The target is the glycine cleavage system transcriptional repressor from Gammaproteobacteria.

Target sequence: MTTEKLVITVFAKDRPGIIRSISSTVLNNEGNWLESSLSRLCGQFTGIVHIQVNAQDKEQLLTALSSLANEGISVTVQNSDGVEPDEGLVDSIQILVEANDRPGIVKEISDALADADVNVDNIDTECESASMAGYPLFRAHMFLALPEGFTEQQLEEILEDVSDDLMVSILDE

Starting minibinder sequence: QPFRYRRLVKKRRDKNESPEERELLAIAEFLAERIEELEESGESEADKEEIFYLKQLLIDVFAALRRLRKRRRQ

The two are predicted to dock like this:
């Protein structure tokens, strides 16, 4: 019995029951939901799902997933074989960056991380406004994979050198 | 995470602080303590607006400290 692993992307207008629809479709068509990462943002729901299925059932599963479009759920197969779980499990570190919001702040931060070969495993950003007045505050919560031998102190230094107004916190788990 | 803002101040402390740096850091300590008190207990809209303002002041104080230290190295 030959198993295959699929990576799919999901996109839909957010509503209750999206996960139920997808998970039922996967289970009813002999798939096994492994790992996934999905989020709601700005009225949309999107992400990726890693699924295992026997080769003989793969076409049935893909057809059923495509039919979710009738429920407003768009599914796309991104990789159909050869995908490994993250085997180089370097511990991610969590950081929080806070600053006064301004155009280009994400580019400044991402340039610094890329120049240091730091991988961004996950990033959530938001701009927070006071109800009365003031500049918006920018906040970025990141999970970062550091290169071997690269320290948390070095990370703080490169990010705080981006501009004088970045507050960088290393978060504990 | 508890004490996050106090930790931010602590990591900026230095054995060779000038009087001006010490003054900025004292202000930062006050701001950090007040932010953490409000985050622990405050839930009103007024409390949330105060936290927002205090964070902006703390950011400005750290920026001033950083500029002062850059000038000293030159």
């Amino acid at each position: 019995m030959t198993t295959e692993k699929l990576v799919i992307t999901v996109f839909a207008k957010d509503r209750p029951g999206i996960i139920r629809s997808i998970s039922s479709t996967v289970l009813n068509n002999e798939g096994n939901w492994l790992e996934s990462s999905l989020s709601r943002l700005c009225g949309q729901f999107t992400g990726i799902v890693h699924i295992q299925v026997n080769a003989q059932d793969k076409e049935q599963l893909l057809t059923a997933l495509s039919s979710l479009a009738n429920e407003g759920i768009s599914v796309t197969v991104q990789n159909s074989d050869g995908v490994e779980p993250d085997e180089g499990l370097v511990d991610s570190i969590q950081i929080l960056v806070e600053a006064n919001d301004r155009p280009g702040i994400v580019k400044e931060i991402s340039d610094a991380l890329a120049d240091a070969d730091v991988n961004v495993d996950n990033i959530d950003t938001e701009c927070e406004s006071a109800s009365m007045a003031g500049y918006p505050l920018f906040r970025a919560h990141m999970f970062l994979a550091l290169p071997e031998g690269f320290t948390e102190q070095q990370l703080e230094e490169i990010l705080e050198d981006v501009s004088d107004d970045l507050m960088v916190s290393i978060l504990d788990e | 995470q508890p004490f996050r803002y106090r930790r931010l101040v602590k990591k900026r402390r230095d054995k060779n602080e000038s009087p001006e740096e010490r003054e900025l850091l004292a202000i930062a300590e006050f701001l950090a303590e007040r932010i953490e008190e409000l985050e622990e207990s405050g839930e009103s809209e007024a409390d949330k607006e105060e936290i927002f303002y205090l964070k902006q002041l703390l950011i400005d104080v750290f920026a001033a400290l950083r500029r002062l230290r850059k000038r000293r190295r030159q």

All structures and effects on binding described here are computed rather than measured.

## Variant 1

Q: How does F52N+A63G, in the binder's third helix, compare with the starting design?

A: The two are about level by the score, so the start remains the running best. F52 lies against the target's E128, S129, A130, P136 and L137, whereas N52 keeps L137 and hydrogen bonds to E128. G63 largely gives up alanine's contact with target D164. Binder Y53 now meets target M132 and A133, and binder R67 meets D164, which may offset the losses.

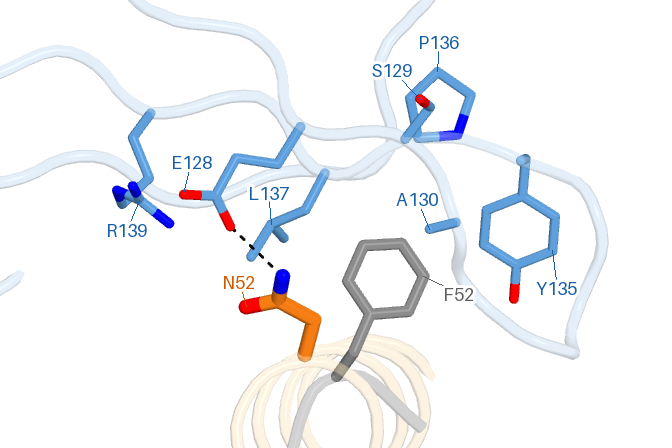
F52N near target E128, A130, P136 and L137, with the old side chain gray, the new one orange and target residues blue. These views use one predicted model apiece and draw its polar contacts as dashes; the description keeps to bonds found in a majority of the models.

## Variant 2

Q: What does E49D, a shorter acid in the binder's third helix, do?

A: Predicted binding is essentially unchanged, and the substitution is not kept. E49 hydrogen bonds to S131 in a target loop. D49 does too and also bonds to that serine's backbone, with no evident benefit.

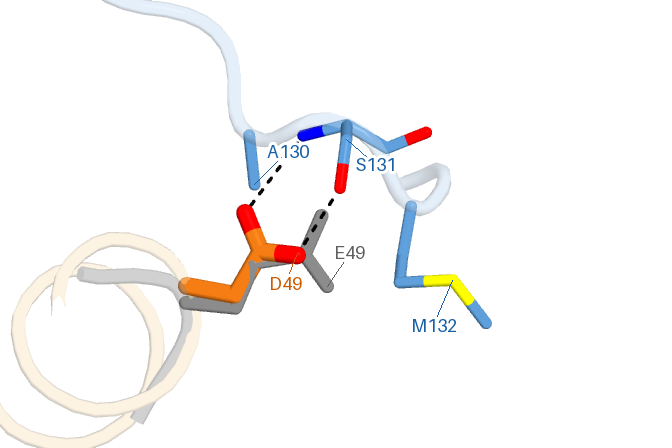
E49D beside target A130, S131 and M132.

## Variant 3

Q: How does the binder fare with Q56G, further along the same helix?

A: It is on a par with the running best, which stays. Q56 hydrogen bonds to the backbone of target Y135, while glycine only grazes target L137. That bond appears to be dispensable.

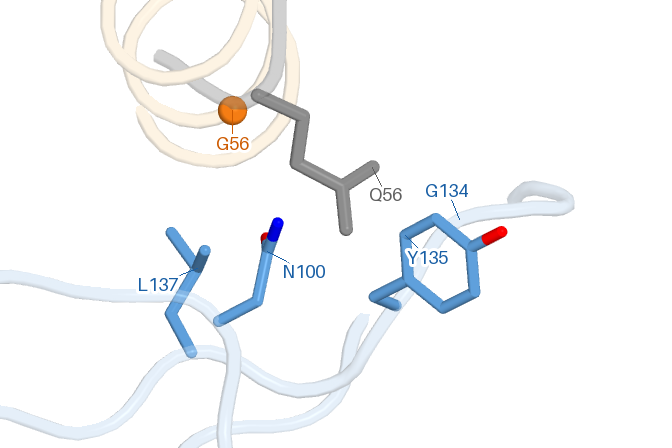
Q56G with target N100, G134, Y135 and L137.

## Variant 4

Q: What about Q56A at the same binder position?

A: This variant is neither superior nor inferior by the score, and Q56 remains. Alanine likewise loses the bond to target Y135 and hardly reaches L137. It generally suits a helix better than glycine, but that brings no visible advantage here.

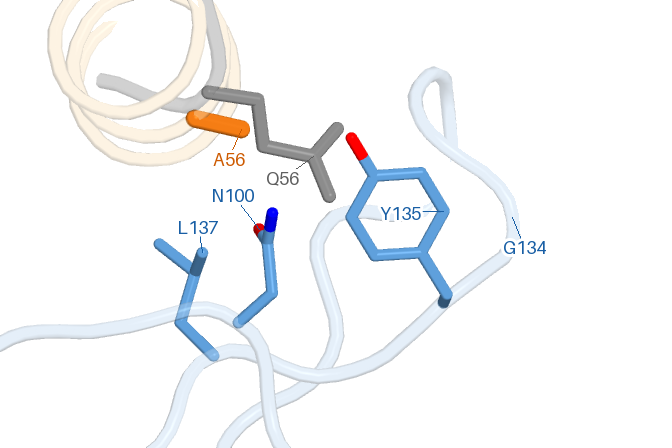
Q56A with target N100, G134, Y135 and L137.

## Variant 5

Q: What follows from Q56L+L65A, both in the binder's third helix?

A: The result is a comparable predicted binder, and neither substitution is kept. L56 replaces the hydrogen bond with glancing contact to target N100, G134 and Y135. Position 65 has no stable partner before or after. Elsewhere, binder Q1 gains contact with target D172, while binder K11 loses its links to target E160 and V168, shifts that may cancel out.

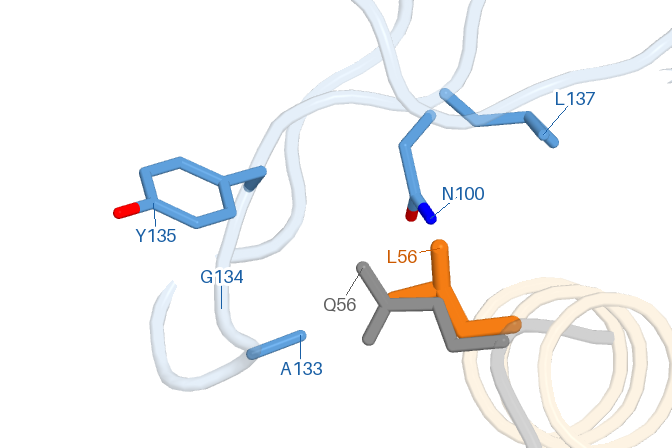
Q56L among target N100, G134, Y135 and L137.

## Variant 6

Q: How does Q1R+K55W, at the binder's N-terminus and in its third helix, turn out?

A: It is a poorer predicted binder and is dropped. R1 loses glutamine's contact with target L171. K55 forms a salt bridge with E98 on a target strand; W55 hydrogen bonds to that acid instead and rests against target A99, L137 and M167. Binder Y5 loses its own hydrogen bond to E98, and binder K70 its salt bridge to target D164. A bulky neutral ring may serve E98 less well than lysine, though the effects of the two substitutions cannot be separated.

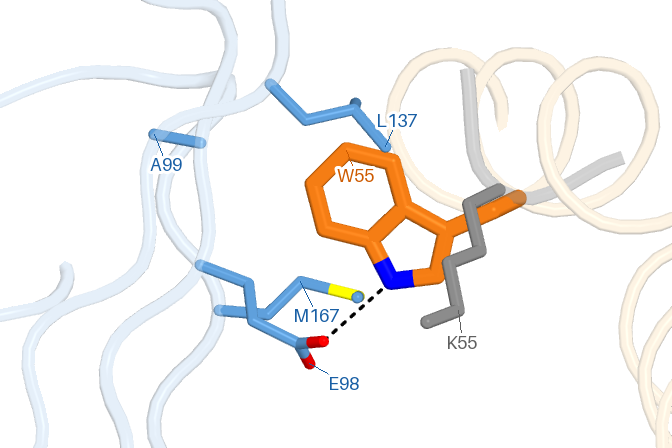
K55W with target E98, A99, L137 and M167.

## Variant 7

Q: What happens with F52V, in the binder's third helix?

A: The variant is superior by the score and becomes the running best. Valine retains contact with target E128, A130 and L137, while giving up the ring's contact with S129 and P136. A compact nonpolar group may fit this junction of strand and loop more comfortably, but the contacts alone do not explain the gain.

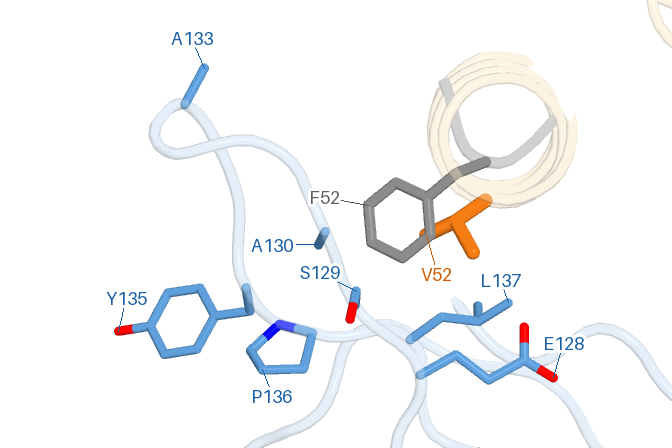
F52V near target E128, S129, A130, P136 and L137.

## Variant 8

Q: With V52 carried forward, what is the effect of S18T in a binder loop?

A: Predicted binding stays much the same, so S18 remains. Neither of these small hydroxyl side chains makes lasting contact with the target.

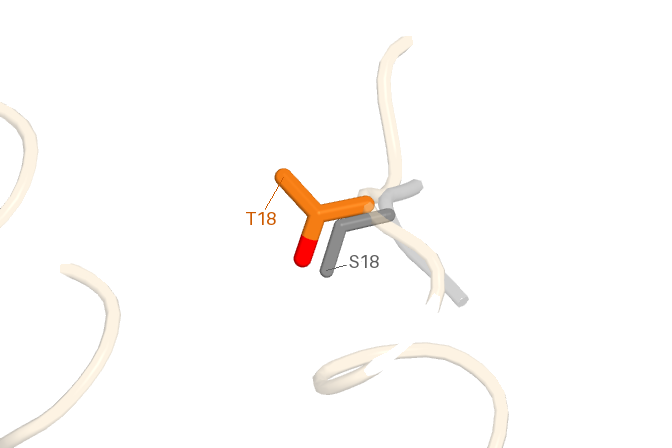
S18T, with no target residue near enough to be drawn.

## Variant 9

Q: How does R66K+K70N, late in the binder's third helix, compare?

A: It roughly ties with the running best and is not adopted. K66 preserves arginine's salt bridge to target D164 and adds a hydrogen bond to the backbone of target E160. N70 loses lysine's bridge to D164. A positive charge at position 66 may be enough for this acidic patch.

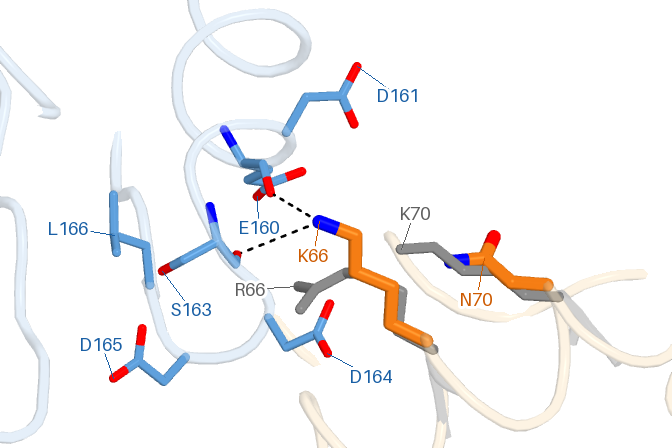
R66K+K70N near target E160, D161, D164 and D165.

## Variant 10

Q: What does Q1L+F62A, at the binder's N-terminus and in its third helix, produce?

A: A far poorer predicted binder, which is discarded. F62 rests on M167 of a target strand, and alanine no longer reaches it. Q1 only skims the target's C-terminal end here, and L1 has no regular partner. Binder L8 also loses M167, and binder Y5 and K11 lose contacts with target E98 and E156, respectively, although binder R66 and R67 gain some. Uncovering the hydrophobic methionine is the likeliest cause, but F62A is not tested alone.

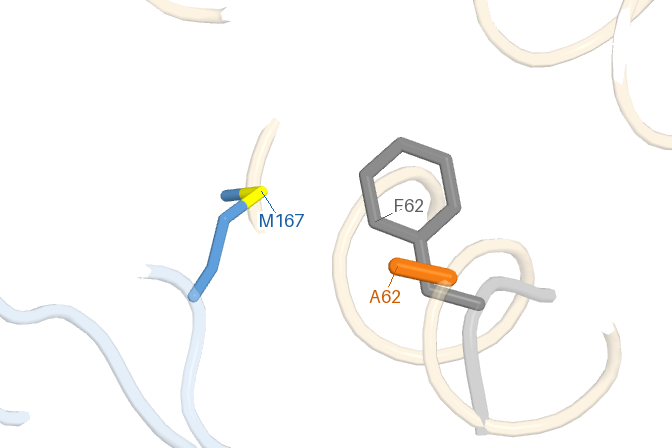
F62A beside target M167.

## Variant 11

Q: How does the binder respond to I59R, midway along its third helix?

A: It is far inferior by the score, and I59 stays. Isoleucine sits against target E98, A99, D165 and M167. The arginine variant cannot be placed reliably on the target, so its contacts are unknown. Despite the nearby acids, the site may be too confined for a long, charged side chain.

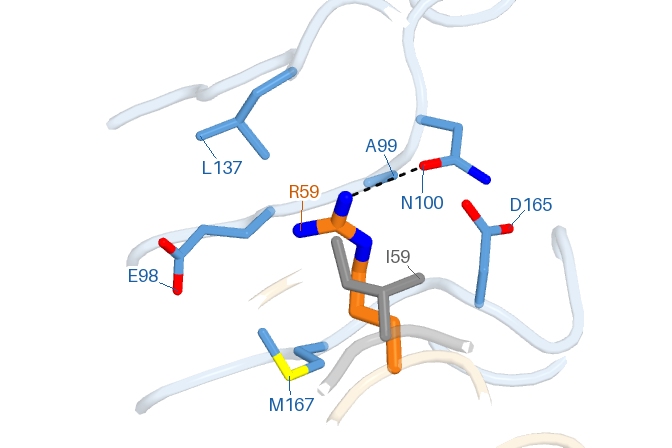
I59R with target E98, A99, D165 and M167.

## Variant 12

Q: What comes of R4M, in the binder's first helix?

A: This is a better predicted binder, so M4 joins V52 in the running best. In the preceding design, R4 contacts only target S169. Methionine reaches both S169 and L96, and binder Q1 settles against target L171. A flexible nonpolar chain plausibly suits the leucine on this strand surface better than a charged one.

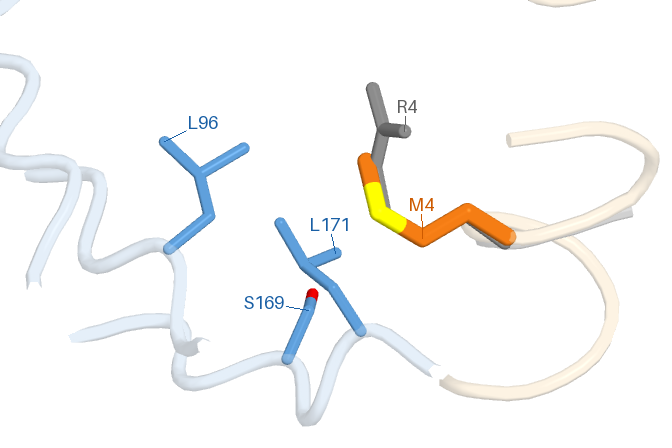
R4M beside target L96, S169 and L171.

## Variant 13

Q: What is the result of F30T, in the binder's second helix?

A: The variant is about equal by the score and is not kept. Neither residue engages the target consistently, which probably explains why so large a chemical change matters so little.

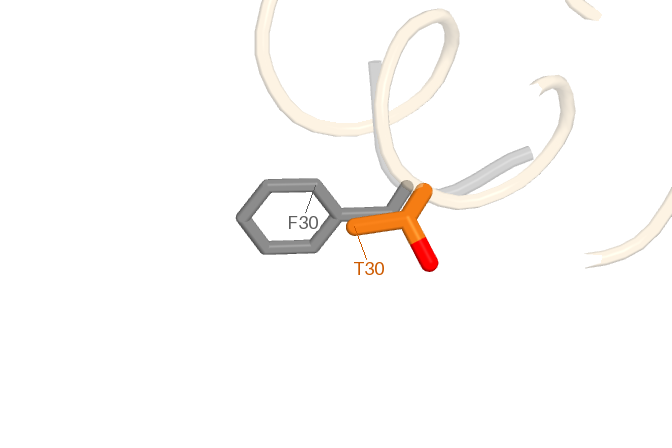
F30T, with no target residue close enough to show.

## Variant 14

Q: How does K55E, a charge reversal in the binder's third helix, fare?

A: It is a much poorer predicted binder, so K55 is retained. Lysine pairs with target E98 while lying near the like-charged target R139. Glutamate reverses this, pairing with R139 and lying near the like-charged E98. Contact with target L137 persists, but binder K11 loses its bridge to target E160. Together with the K55W variant, this suggests that balancing the charge of E98 is the more valuable role.

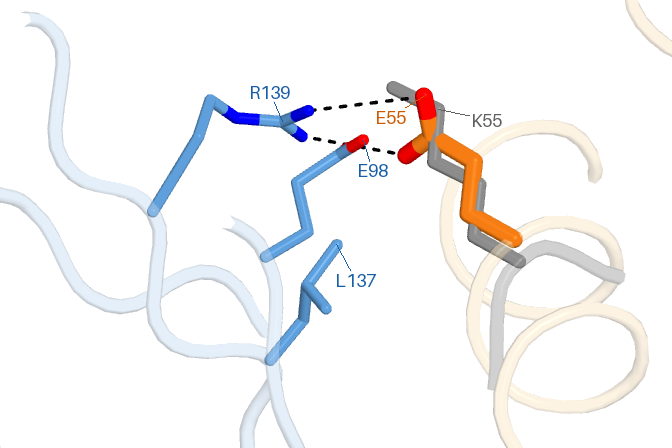
K55E with target E98, L137 and R139.

## Variant 15

Q: What does Y5L do in the binder's first helix?

A: The variant is inferior by the score and is set aside. Y5 hydrogen bonds to target E98 and lies against both E98 and M167. Leucine, which has no hydroxyl, keeps only M167. Binder K55 gains contact with E98, while binder K11 and R66 lose interactions with target E160. Tyrosine seems useful because it can serve a polar and a nonpolar neighbour at once.

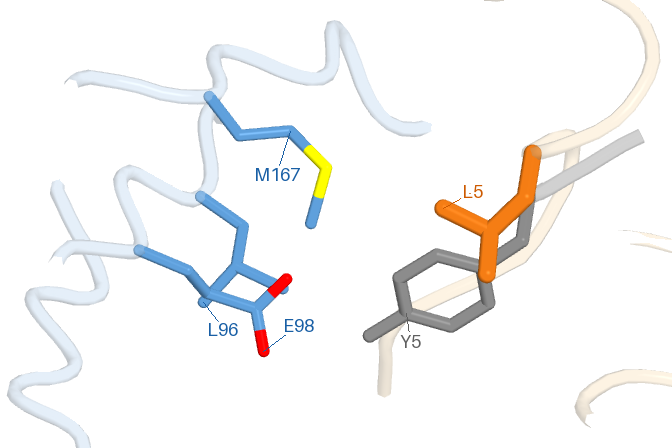
Y5L near target L96, E98 and M167.

## Variant 16

Q: How does Q56L+I59A, on neighbouring turns of the binder's third helix, compare?

A: It is superior by the score, and both substitutions enter the running best. L56 trades the backbone hydrogen bond to target Y135 for close contact with N100, Y135 and P136, while keeping L137. A59 still touches target D165 and M167 but leaves E98 and A99. Binder E49 and Y53 gain contacts with the target loop at S131 and A133, whereas binder Y5 loses M167 and binder R67 loses a bridge to target D164.

Leucine makes only glancing contact in Q56L+L65A, so the smaller residue at 59 may let it settle closer. That remains an inference, because I59A is not tested alone and the binder has since acquired V52 and M4.

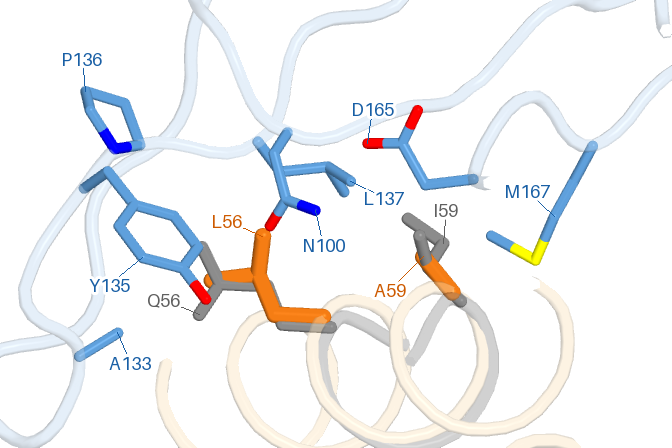
Q56L+I59A with target N100, Y135, P136, L137, D165 and M167.

## Variant 17

Q: What does E49D do in the binder as it now stands?

A: Predicted binding again hardly moves, and E49 stays. Both acids hydrogen bond to the side chain and backbone of target S131. Aspartate also nestles against A130 and S131, but either length appears adequate for this loop.

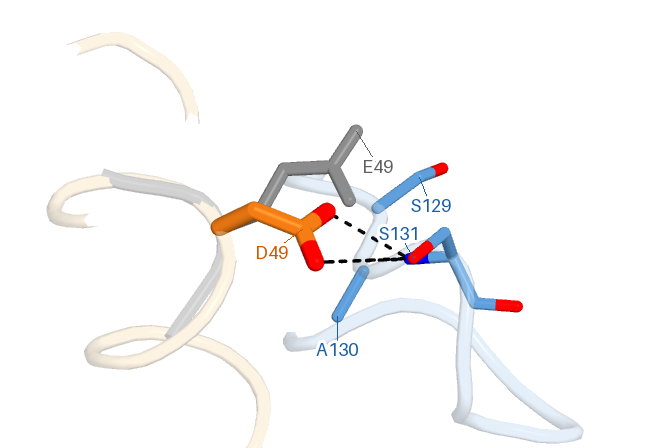
E49D beside target S129, A130 and S131.

## Variant 18

Q: What is the outcome of M4P, in the binder's first helix?

A: It gives a poorer predicted binder, and M4 is kept. Proline loses methionine's contact with target L96 and scarcely reaches S169, and binder Q1 comes away from target L171. Proline is nonpolar but probably too short for this site, and its rigid backbone may also alter the start of the helix.

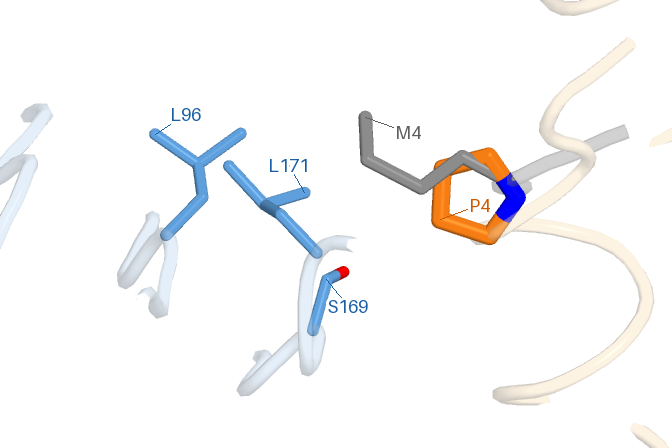
M4P near target L96, S169 and L171.

## The final design

The overall best is variant 16, which carries R4M+F52V+Q56L+I59A. It is a far better predicted binder than the start, and its interface is modelled with confidence.

Final sequence: QPFMYRRLVKKRRDKNESPEERELLAIAEFLAERIEELEESGESEADKEEIVYLKLLLADVFAALRRLRKRRRQ

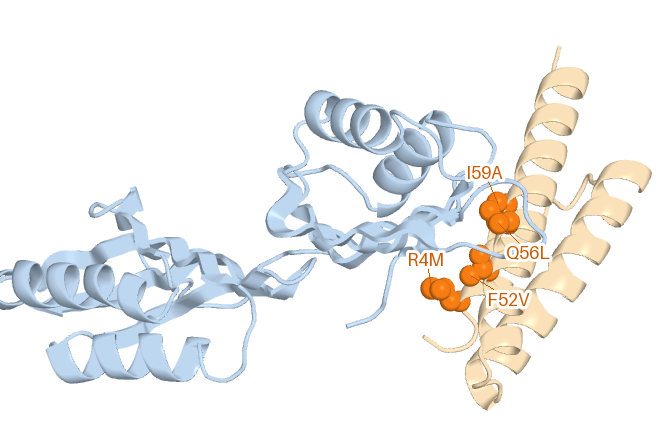
The final complex, with the target pale blue, the binder pale orange and the side chains changed by R4M+F52V+Q56L+I59A as orange spheres.

## What the target wants from a binder

The predictions favor nonpolar cover over the target's strands, supplied by the binder's first and third helices. Binder L8, L58, A59 and F62 gather around target M167, and a long nonpolar side chain at binder position 4 reaches target L96. Along the target's E128 to L137 segment, they favor a compact valine at binder position 52, and leucine at 56 in combination with alanine at 59.

Polar partners for the target's acids surround this core. Target E98 is best served, among the variants tried, by the positive charge of binder K55 and the hydrogen bonding ring of binder Y5. Binder R7, K11, R12 and R66 form salt bridges with the acids from target E156 to D172, though their individual worth is untested. Binder position 49 accepts either acid, and substitutions away from the interface at 18 and 30 make little difference.

The predictions argue against an acid at binder position 55, arginine at 59, leucine at 5 and proline at 4. Tryptophan at 55 and removal of the ring at 62 also look unfavorable, although each is seen only alongside a substitution at position 1.